User: The target is prefoldin subunit alpha 1 from Methanocaldococcus, possibly just one domain of it: MENMAEDLRQKAMALEIYNQQLQMIQSEITSIRALKSEIMNSIKTIENIKADEETLIPVGPGVFLKAKIVDDKALIGVKSDIYVEKSFNEVIEDLKKSVEDLDKAEKEGMKKAEELAKAITALRKELQTEIQKAQQAQDKKQ
The binder is a 75-residue minibinder, and this is the starting design: SKEFEIAYLIRRLRSLRSQLHKEVSGMVEAAEELAEKGASPEEIAEGLAPYAKVIGSLRRQIIEAFVELFEVLSS

Predicted structure:
């Protein structure tokens, strides 16, 4: 009785921890996908920039400015307060590298989420079985 | 410990995303003010440049933190 109750409590705690980890990872995957989409939109915007024509400059999620671009160079923020002037082609390559890094992180996150989902399913089944055993043991002592 | 590193990276990601949201919001507000005043293209570029610089740095830091988090989770 006491050992079975403690075992059930430990499994319930593990299940809660796994569920919290899964929710966290799913939230981070959603964030990765949103950021990847924003970067891909920036790439398309830069690829379509033509001097002396209006273009849409993304300034936030779903927010654009109409602007006329007079230069084919951009400033790229690197760590701290260091900025580098780069051509549009160099910016596109940097942004593509960022998309690749995010795609890798997304795939690793999805793999971990699948592993956690399987562990949660198995642990729930074990917990249900142990609860049924505890109820059957209780009924026998009538 | 592995659990401490994960907690640190999650906290860092939340902080970076909060900072990014604030900077994007500030950039939108600055852009709206410049447009309302009829700012020239040069004035718009100058007014938005500080935001763009910080946003770029924050996005890079977020990407690095995501990569590090999932490397730790996979180890």
């Amino acid at each position: 009785m006491e050992n079975m109750a403690e075992d059930l409590r430990q499994k319930a705690m593990a299940l809660e921890i796994y569920n919290q980890q899964l929710q966290m990872i799913q939230s981070e995957i959603t964030s990765i996908r949103a950021l990847k989409s924003e970067i891909m939109n920036s790439i398309k915007t830069i690829e379509n920039i033509k001097a002396d024509e209006e273009t849409l400059i993304p300034v936030g999620p779903g927010v654009f400015l109409k602007a006329k671009i007079v230069d084919d160079k951009a400033l790229i923020g690197v760590k701290s307060d260091i900025y580098v002037e780069k051509s549009f082609n160099e910016v596109i390559e940097d942004l593509k590298k960022s998309v690749e890094d995010l795609d890798k992180a997304e795939k690793e996150g999805m793999k971990k989420a699948e592993e956690l989902a399987k562990a949660i399913t198995a642990l729930r089944k074990e917990l249900q079985t142990e609860i049924q055993k505890a109820q059957q043991a209780q009924d026998k002592k009538q | 410990s592995k659990e401490f590193e994960i907690a640190y990276l999650i906290r860092r990601l939340r902080s970076l995303r909060s900072q990014l949201h604030k900077e994007v919001s500030g950039m939108v507000e600055a852009a709206e003010e410049l447009a309302e005043k009829g700012a020239s293209p040069e004035e718009i570029a100058e007014g938005l440049a500080p935001y763009a610089k910080v946003i770029g740095s924050l996005r890079r830091q977020i990407i690095e933190a995501f990569v590090e988090l999932f490397e730790v989770l996979s180890s």
How does it sit on the target?

Model: Two binder helices carry the interface. On helix 1, I10 packs on the target's M24, R17 forms a salt bridge with target E28, and M27 rests on V59 in a target strand. On helix 2, F66 and F70 cover a greasy patch around target I32, with I63 and V67 beside them against L102 and D101. R59 pairs with target E38, while the backbone of K53 and V54 hydrogen-bonds to target Y83. The structures and the outcomes we discuss are all computed by a structure prediction model; no experiment has tested them.

User: Take L73I first, near the end of helix 2. What happens?

Model: The mutation is favored by the calculation, a plain gain, and it joins the working design. L73 only grazes target I25 and K112, while I73 packs against both. The two side chains are equally greasy and similar in size, so the difference probably lies in shape: isoleucine branches closer to the backbone.

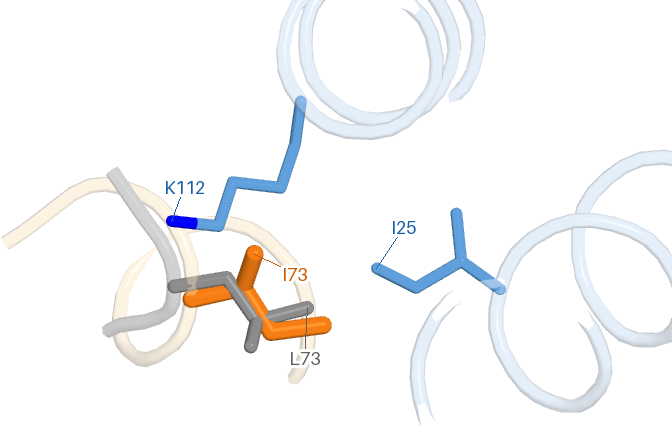
L73I in close-up, with the old side chain in gray, the new one in orange and target residues I25 and K112 in blue. In every panel, a dashed line is a polar contact in that particular model; some don't hold up in repeat predictions, and the text doesn't count them.

User: The next step is R17S/I73E, one mutation on each helix. How does it fare?

Model: It is strongly disfavored, so the working design stays as it was. R17 gives up its charge, and with it the salt bridge to target E28; I73, which packs on I25 and K112, becomes acidic. The model no longer places the binder with confidence, so new contacts can't be read. Losing a charge pair and a greasy contact together may explain the drop, but the step can't divide the blame.

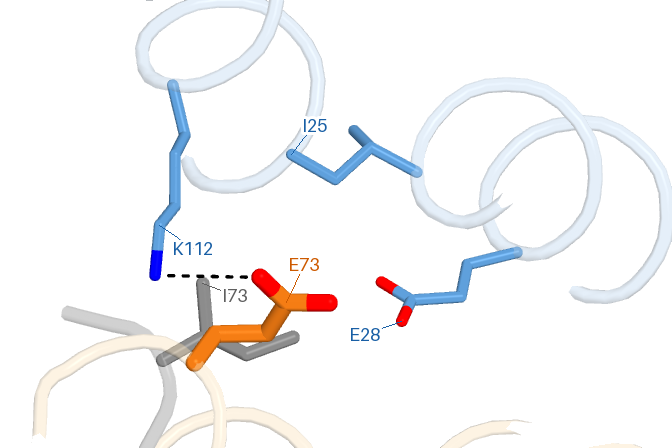
I73E in close-up, with target residues I25, E28 and K112.

User: And M27K/I63V?

Model: The calculation is indifferent, and neither mutation is carried forward. K27 still packs on target V59, presumably through the long carbon part of its side chain. V63 keeps L102 and also touches S98, so a slightly smaller greasy residue seems tolerable there.

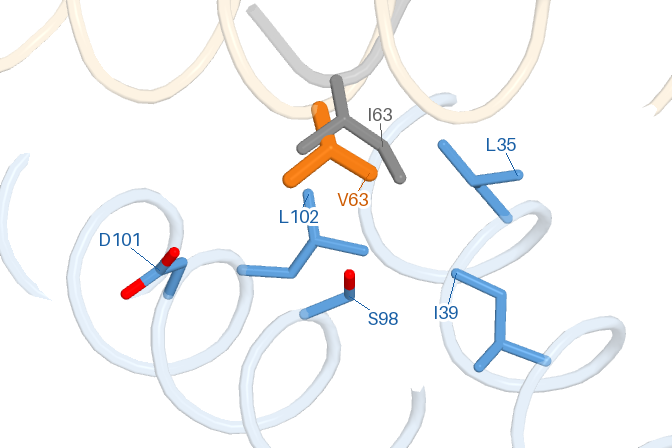
I63V in close-up, with target residues L35, I39, S98, D101 and L102.

User: L13Y/L69F puts an aromatic ring on each helix. Does the model accept them?

Model: No, this step is expected to hurt badly, and the working design is unchanged. L13 lightly touches target E28 and L69 packs on it. With both rings in place the predicted complex loses its definite arrangement. Crowding is a reasonable suspicion, since both side chains grow, but neither mutation is tested alone.

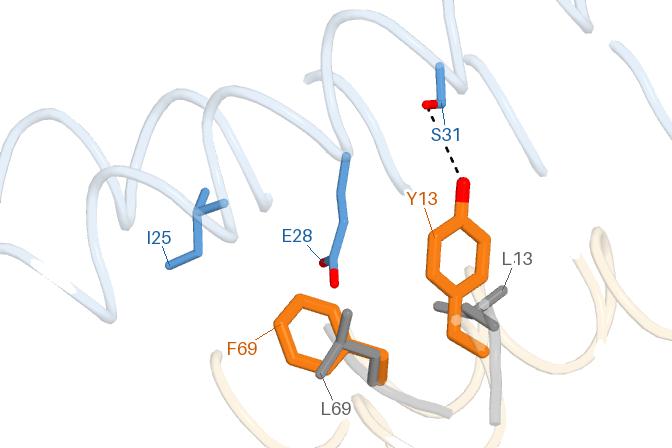
L69F and L13Y in close-up, with target residues I25, E28 and S31.

User: What about V24I/V28S, further along helix 1?

Model: There is essentially no change, so the working design keeps both valines. V24 packs on target P61 and V28 on V63; I24 holds no lasting contact, and S28 only brushes P61. Greasy contacts are lost at no predicted cost, which suggests that this edge of the interface contributes little through them.

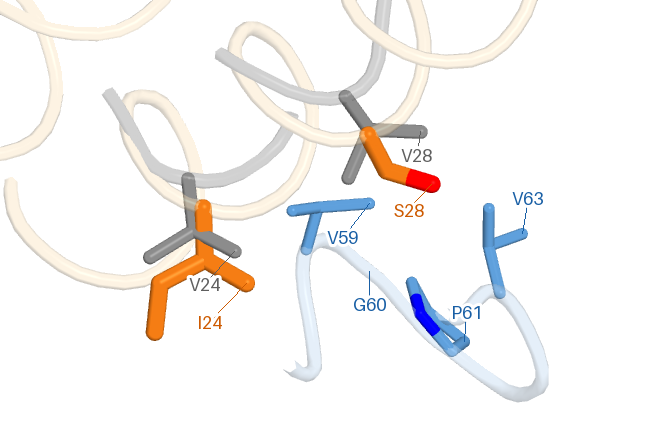
V24I and V28S in close-up, with target residues V59, G60, P61 and V63.

User: Now R17E/L48H, which reverses the charge at 17 and puts a more polar ring at 48.

Model: The calculation disfavors it heavily, and it is dropped. In the working design R17 pairs with target E28, and L48 lies lightly against L65. E17 would place negative beside negative, a likely source of trouble, though H48 may contribute too. No reliable arrangement emerges from which to read contacts.

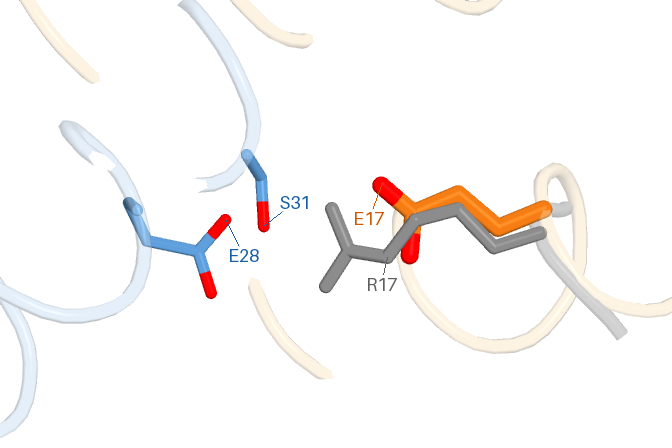
R17E in close-up, laid onto the earlier design's pose, with target residues E28 and S31.

User: L20R/V28D adds a charge at each of two helix 1 positions. Which way does it go?

Model: It is expected to help, plainly enough to become the working design. L20 has no stable partner on the target, but R20 forms a salt bridge with E38. D28 trades V63 for P61, and M27 lets go of V59. The new charge pair is the likelier source of the gain, though the two mutations are not separated.

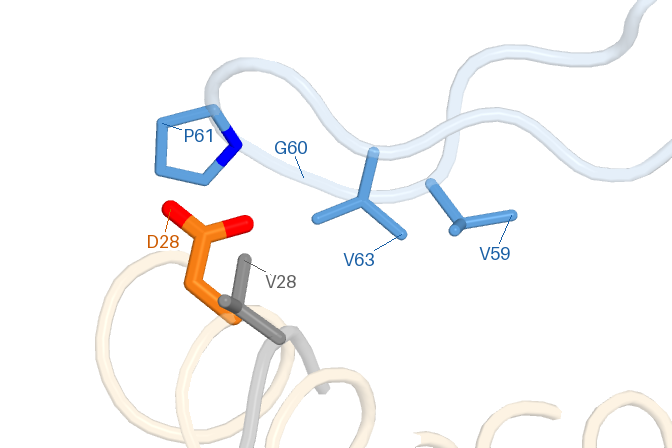
V28D in close-up, with target residues V59, G60, P61 and V63.

User: From there, V24K/A45L?

Model: Favored again, by a plain margin, and both mutations are kept. In the current working design neither V24 nor A45 has a steady contact. K24 joins R20 in pairing with target E38, and L45 reaches L65 with a larger greasy side chain. Each gives an idle position a suitable partner, so either or both could be helping.

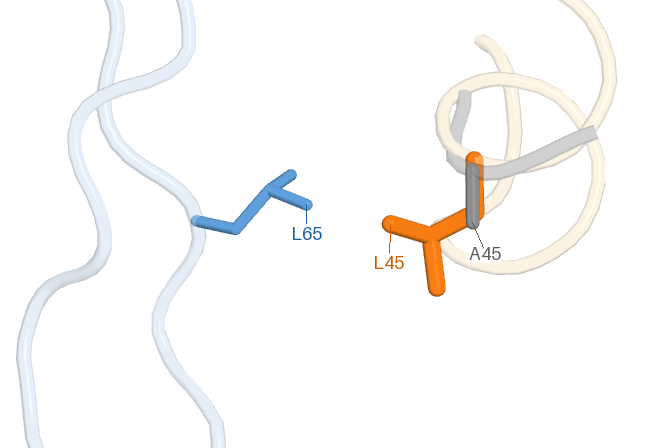
A45L in close-up, with target residue L65.

User: K24Y/F70Y, then: tyrosine at both positions.

Model: That is disfavored by a wide margin, and the working design stands. Y24 loses the salt bridge with target E38 and finds no replacement. Y70 still packs on I32, A105, E108 and G109, but no longer on I25 or E28. The added hydroxyl may sit poorly in this greasy pocket, though the lost charge pair could also matter.

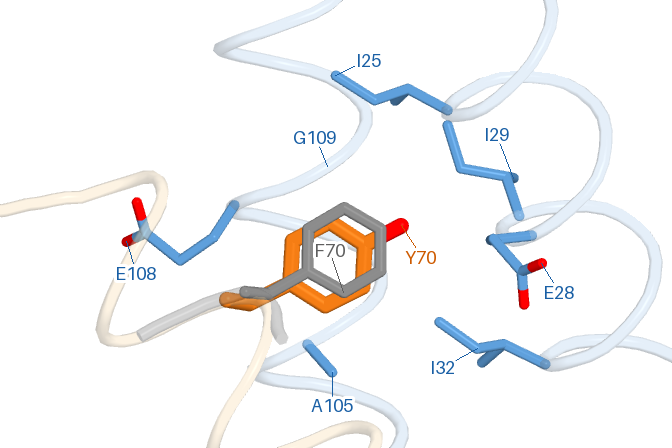
F70Y in close-up, with target residues I25, E28, I29, I32, A105, E108 and G109.

User: What does L13I/F66E do, with a subtle swap on helix 1 and an acid at 66?

Model: It is expected to hurt a great deal, so neither mutation is retained. I13 touches target E28 as lightly as L13 does. F66 packs on E28, S31, I32, L35 and L102, whereas E66 keeps only I32 and sits near the like charge of E28. The binder shifts, and K24 loses its pairing with E38. The acid at 66 is the likelier culprit, but L13I isn't ruled out.

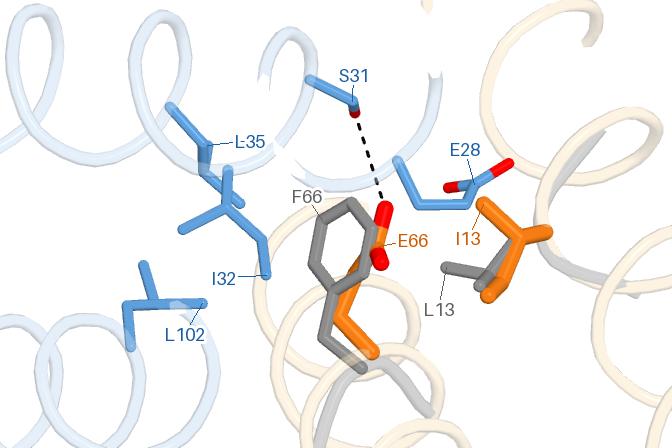
F66E and L13I in close-up, with target residues E28, S31, I32, L35 and L102.

User: R17I/L69M removes the charge at 17 but keeps a sizeable side chain. Is that enough?

Model: Not according to the calculation, which disfavors the step severely; the working design keeps R17 and L69. I17 gives up the salt bridge with target E28 and merely skims S31. M69 actually packs more firmly on E28 than L69 does, so the missing charge pair is the more natural explanation, though not a proven one.

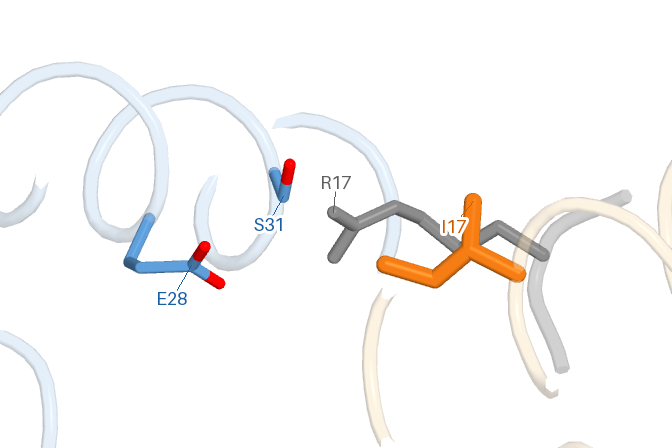
R17I in close-up, with target residues E28 and S31.

User: And L13M/I63F?

Model: Another large predicted loss, and nothing is carried forward. I63 packs on target L102, and L13 grazes E28. The model finds no dependable placement for the double mutant. F63 may be too bulky for its spot, but M13 changes at the same time, so the cause stays open.

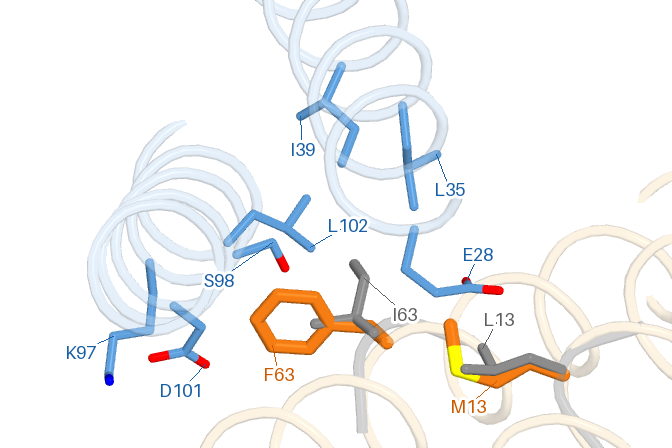
I63F and L13M in close-up, laid onto the earlier design's pose, with target residues E28, L35, I39, K97, S98, D101 and L102.

User: R17K/K53L swaps one basic residue for another and removes a charge at 53. What is the verdict?

Model: The calculation favors it plainly, and it becomes the working design. K17 keeps the salt bridge with target E28 and adds a hydrogen bond to S31. L53 packs on Y83, as K53 does. Keeping the positive charge at 17 probably matters, while a greasy side chain suits the ring of Y83; the step doesn't show which mutation brings the gain.

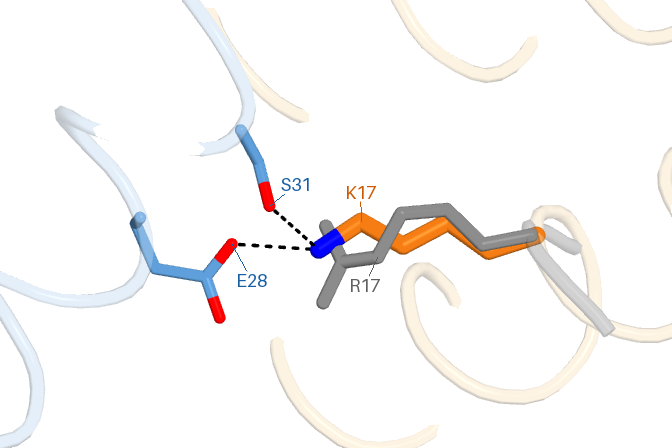
R17K in close-up, with target residues E28 and S31.

User: Next, P41N/S57A on helix 2.

Model: The two designs come out level, so the working design is left alone. N41 packs on target L65, and its side chain hydrogen-bonds to the backbone of K66, where P41 only grazes L65. A57 keeps light contact with G77, V78 and K79 but loses S80. The added hydrogen bond brings no visible benefit, and the contacts don't say why.

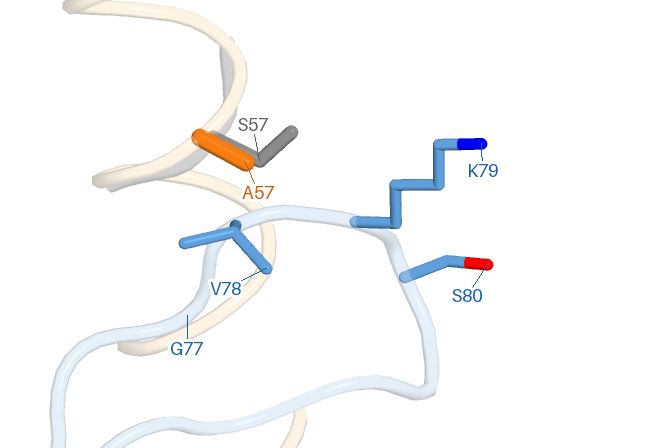
S57A in close-up, with target residues G77, V78, K79 and S80.

User: S57A comes back in Y8R/S57A. Does the new partner matter?

Model: Not noticeably: the prediction is again neutral, and neither mutation is adopted. Y8 and R8 both lack a steady contact with the target. A57 packs on G77 and K79, while I10 gains E28 and L53 gains L75. These small additions don't register in the outcome.

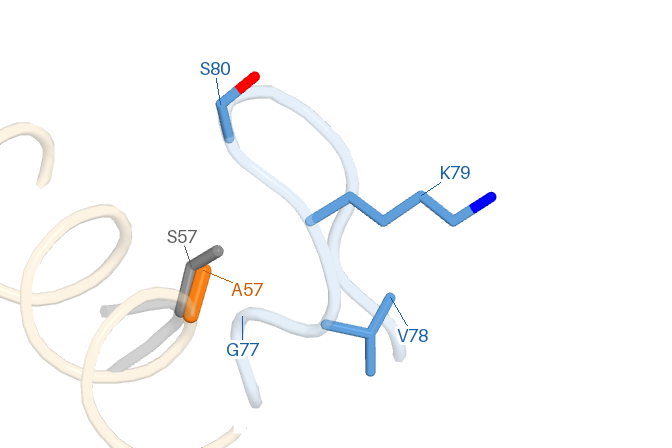
S57A, here alongside Y8R, in close-up with target residues G77, V78, K79 and S80.

User: P41E/F70W tries a bigger ring at 70.

Model: It is expected to hurt sharply, and F70 stays in the working design. W70 keeps I25, I32, A105, E108 and G109, and its side chain even hydrogen-bonds to the backbone of A105, but it loses E28. E41 only brushes L65 and K66. The contacts explain little of so large a drop; tryptophan's extra size is one possible reason.

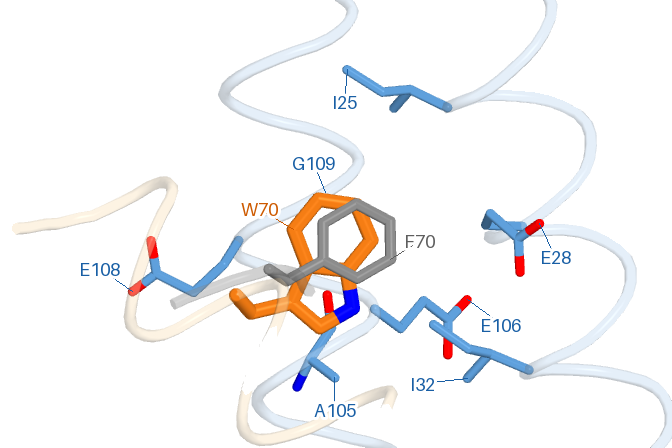
F70W in close-up, with target residues I25, E28, I32, A105, E106, E108 and G109.

User: L48I stands alone. What does it do?

Model: Nothing the calculation can distinguish, so L48 remains. Both side chains pack on target V59. They are alike in size and greasiness, which probably makes them interchangeable here.

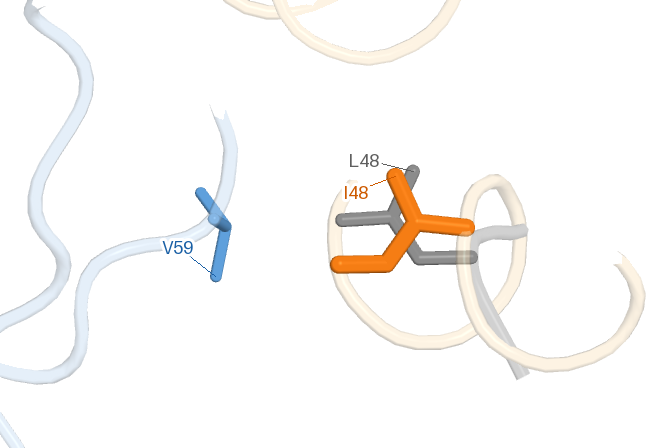
L48I in close-up, with target residue V59.

User: R60I/F70I replaces a charge and a ring with isoleucines. How does that turn out?

Model: It is disfavored by a large margin and goes no further. R60's side chain hydrogen-bonds to the backbone of target G77; I60 only skims that residue. I70 keeps A105, E108 and G109 but loses I25, E28 and I32, and F66 loses L102. Isoleucine is probably too small to fill the space of the ring, although the change at 60 is mixed in.

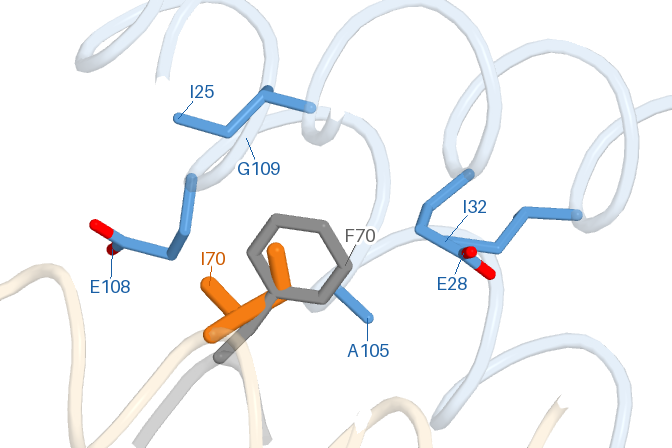
F70I in close-up, with target residues I25, E28, I32, A105, E108 and G109.

User: And L53M/R60E?

Model: No real difference, and the working design is kept. M53 packs on target G77 as well as Y83, while E60 gives up the hydrogen bond to G77's backbone and lightly touches S98. Either that bond counts for little, or the methionine makes up for its loss.

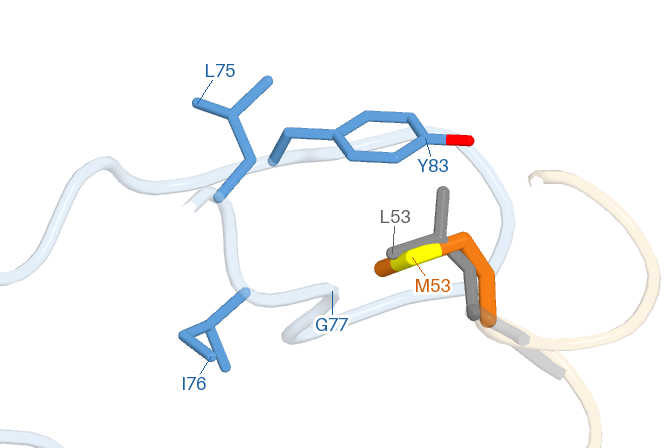
L53M in close-up, with target residues L75, I76, G77 and Y83.

User: Where does that leave the working design?

Model: The overall best is the design formed at the R17K/K53L step, predicted to be far better than the start. It carries L73I, L20R/V28D, V24K/A45L and R17K/K53L: SKEFEIAYLIRRLRSLKSQRHKEKSGMDEAAEELAEKGASPEEILEGLAPYALVIGSLRRQIIEAFVELFEVISS

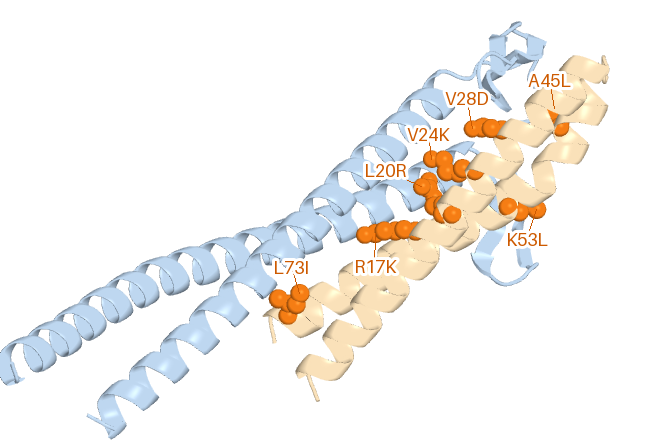
The whole final complex, with the target in pale blue, the binder in pale orange and the side chains that differ from the start as orange spheres.

User: So what does this target want from a binder?

Model: The predictions favor a greasy core on helix 2 flanked by positive charges on helix 1. At 70, keep phenylalanine: tyrosine, tryptophan and isoleucine all appear in strongly disfavored steps, and all lose contact with target E28, though each has a partner mutation. At 66, phenylalanine covers much of the same patch, and an acid there looks risky. Position 63 seems to accept isoleucine or valine, while phenylalanine is doubtful. At 73, isoleucine is the clearest lesson, because L73I is tested alone; glutamate there falls in a failing pair.

Position 17 wants a positive charge facing target E28. Arginine and lysine both serve, while serine, glutamate and isoleucine each occur in steps that fare far worse. Basic residues at 20 and 24 can pair with target E38, and both arrive in favored steps. Near the target's strands, leucine at 45 and 53 suits L65 and Y83, and 48 takes leucine or isoleucine equally well. Positions 41 and 57 look forgiving.

Avoid acids facing E28, and be wary of changing L13 or L69: every step that touches them is expected to hurt, though never in isolation. Extra hydrogen bonds are no guarantee either, as N41 and W70 show.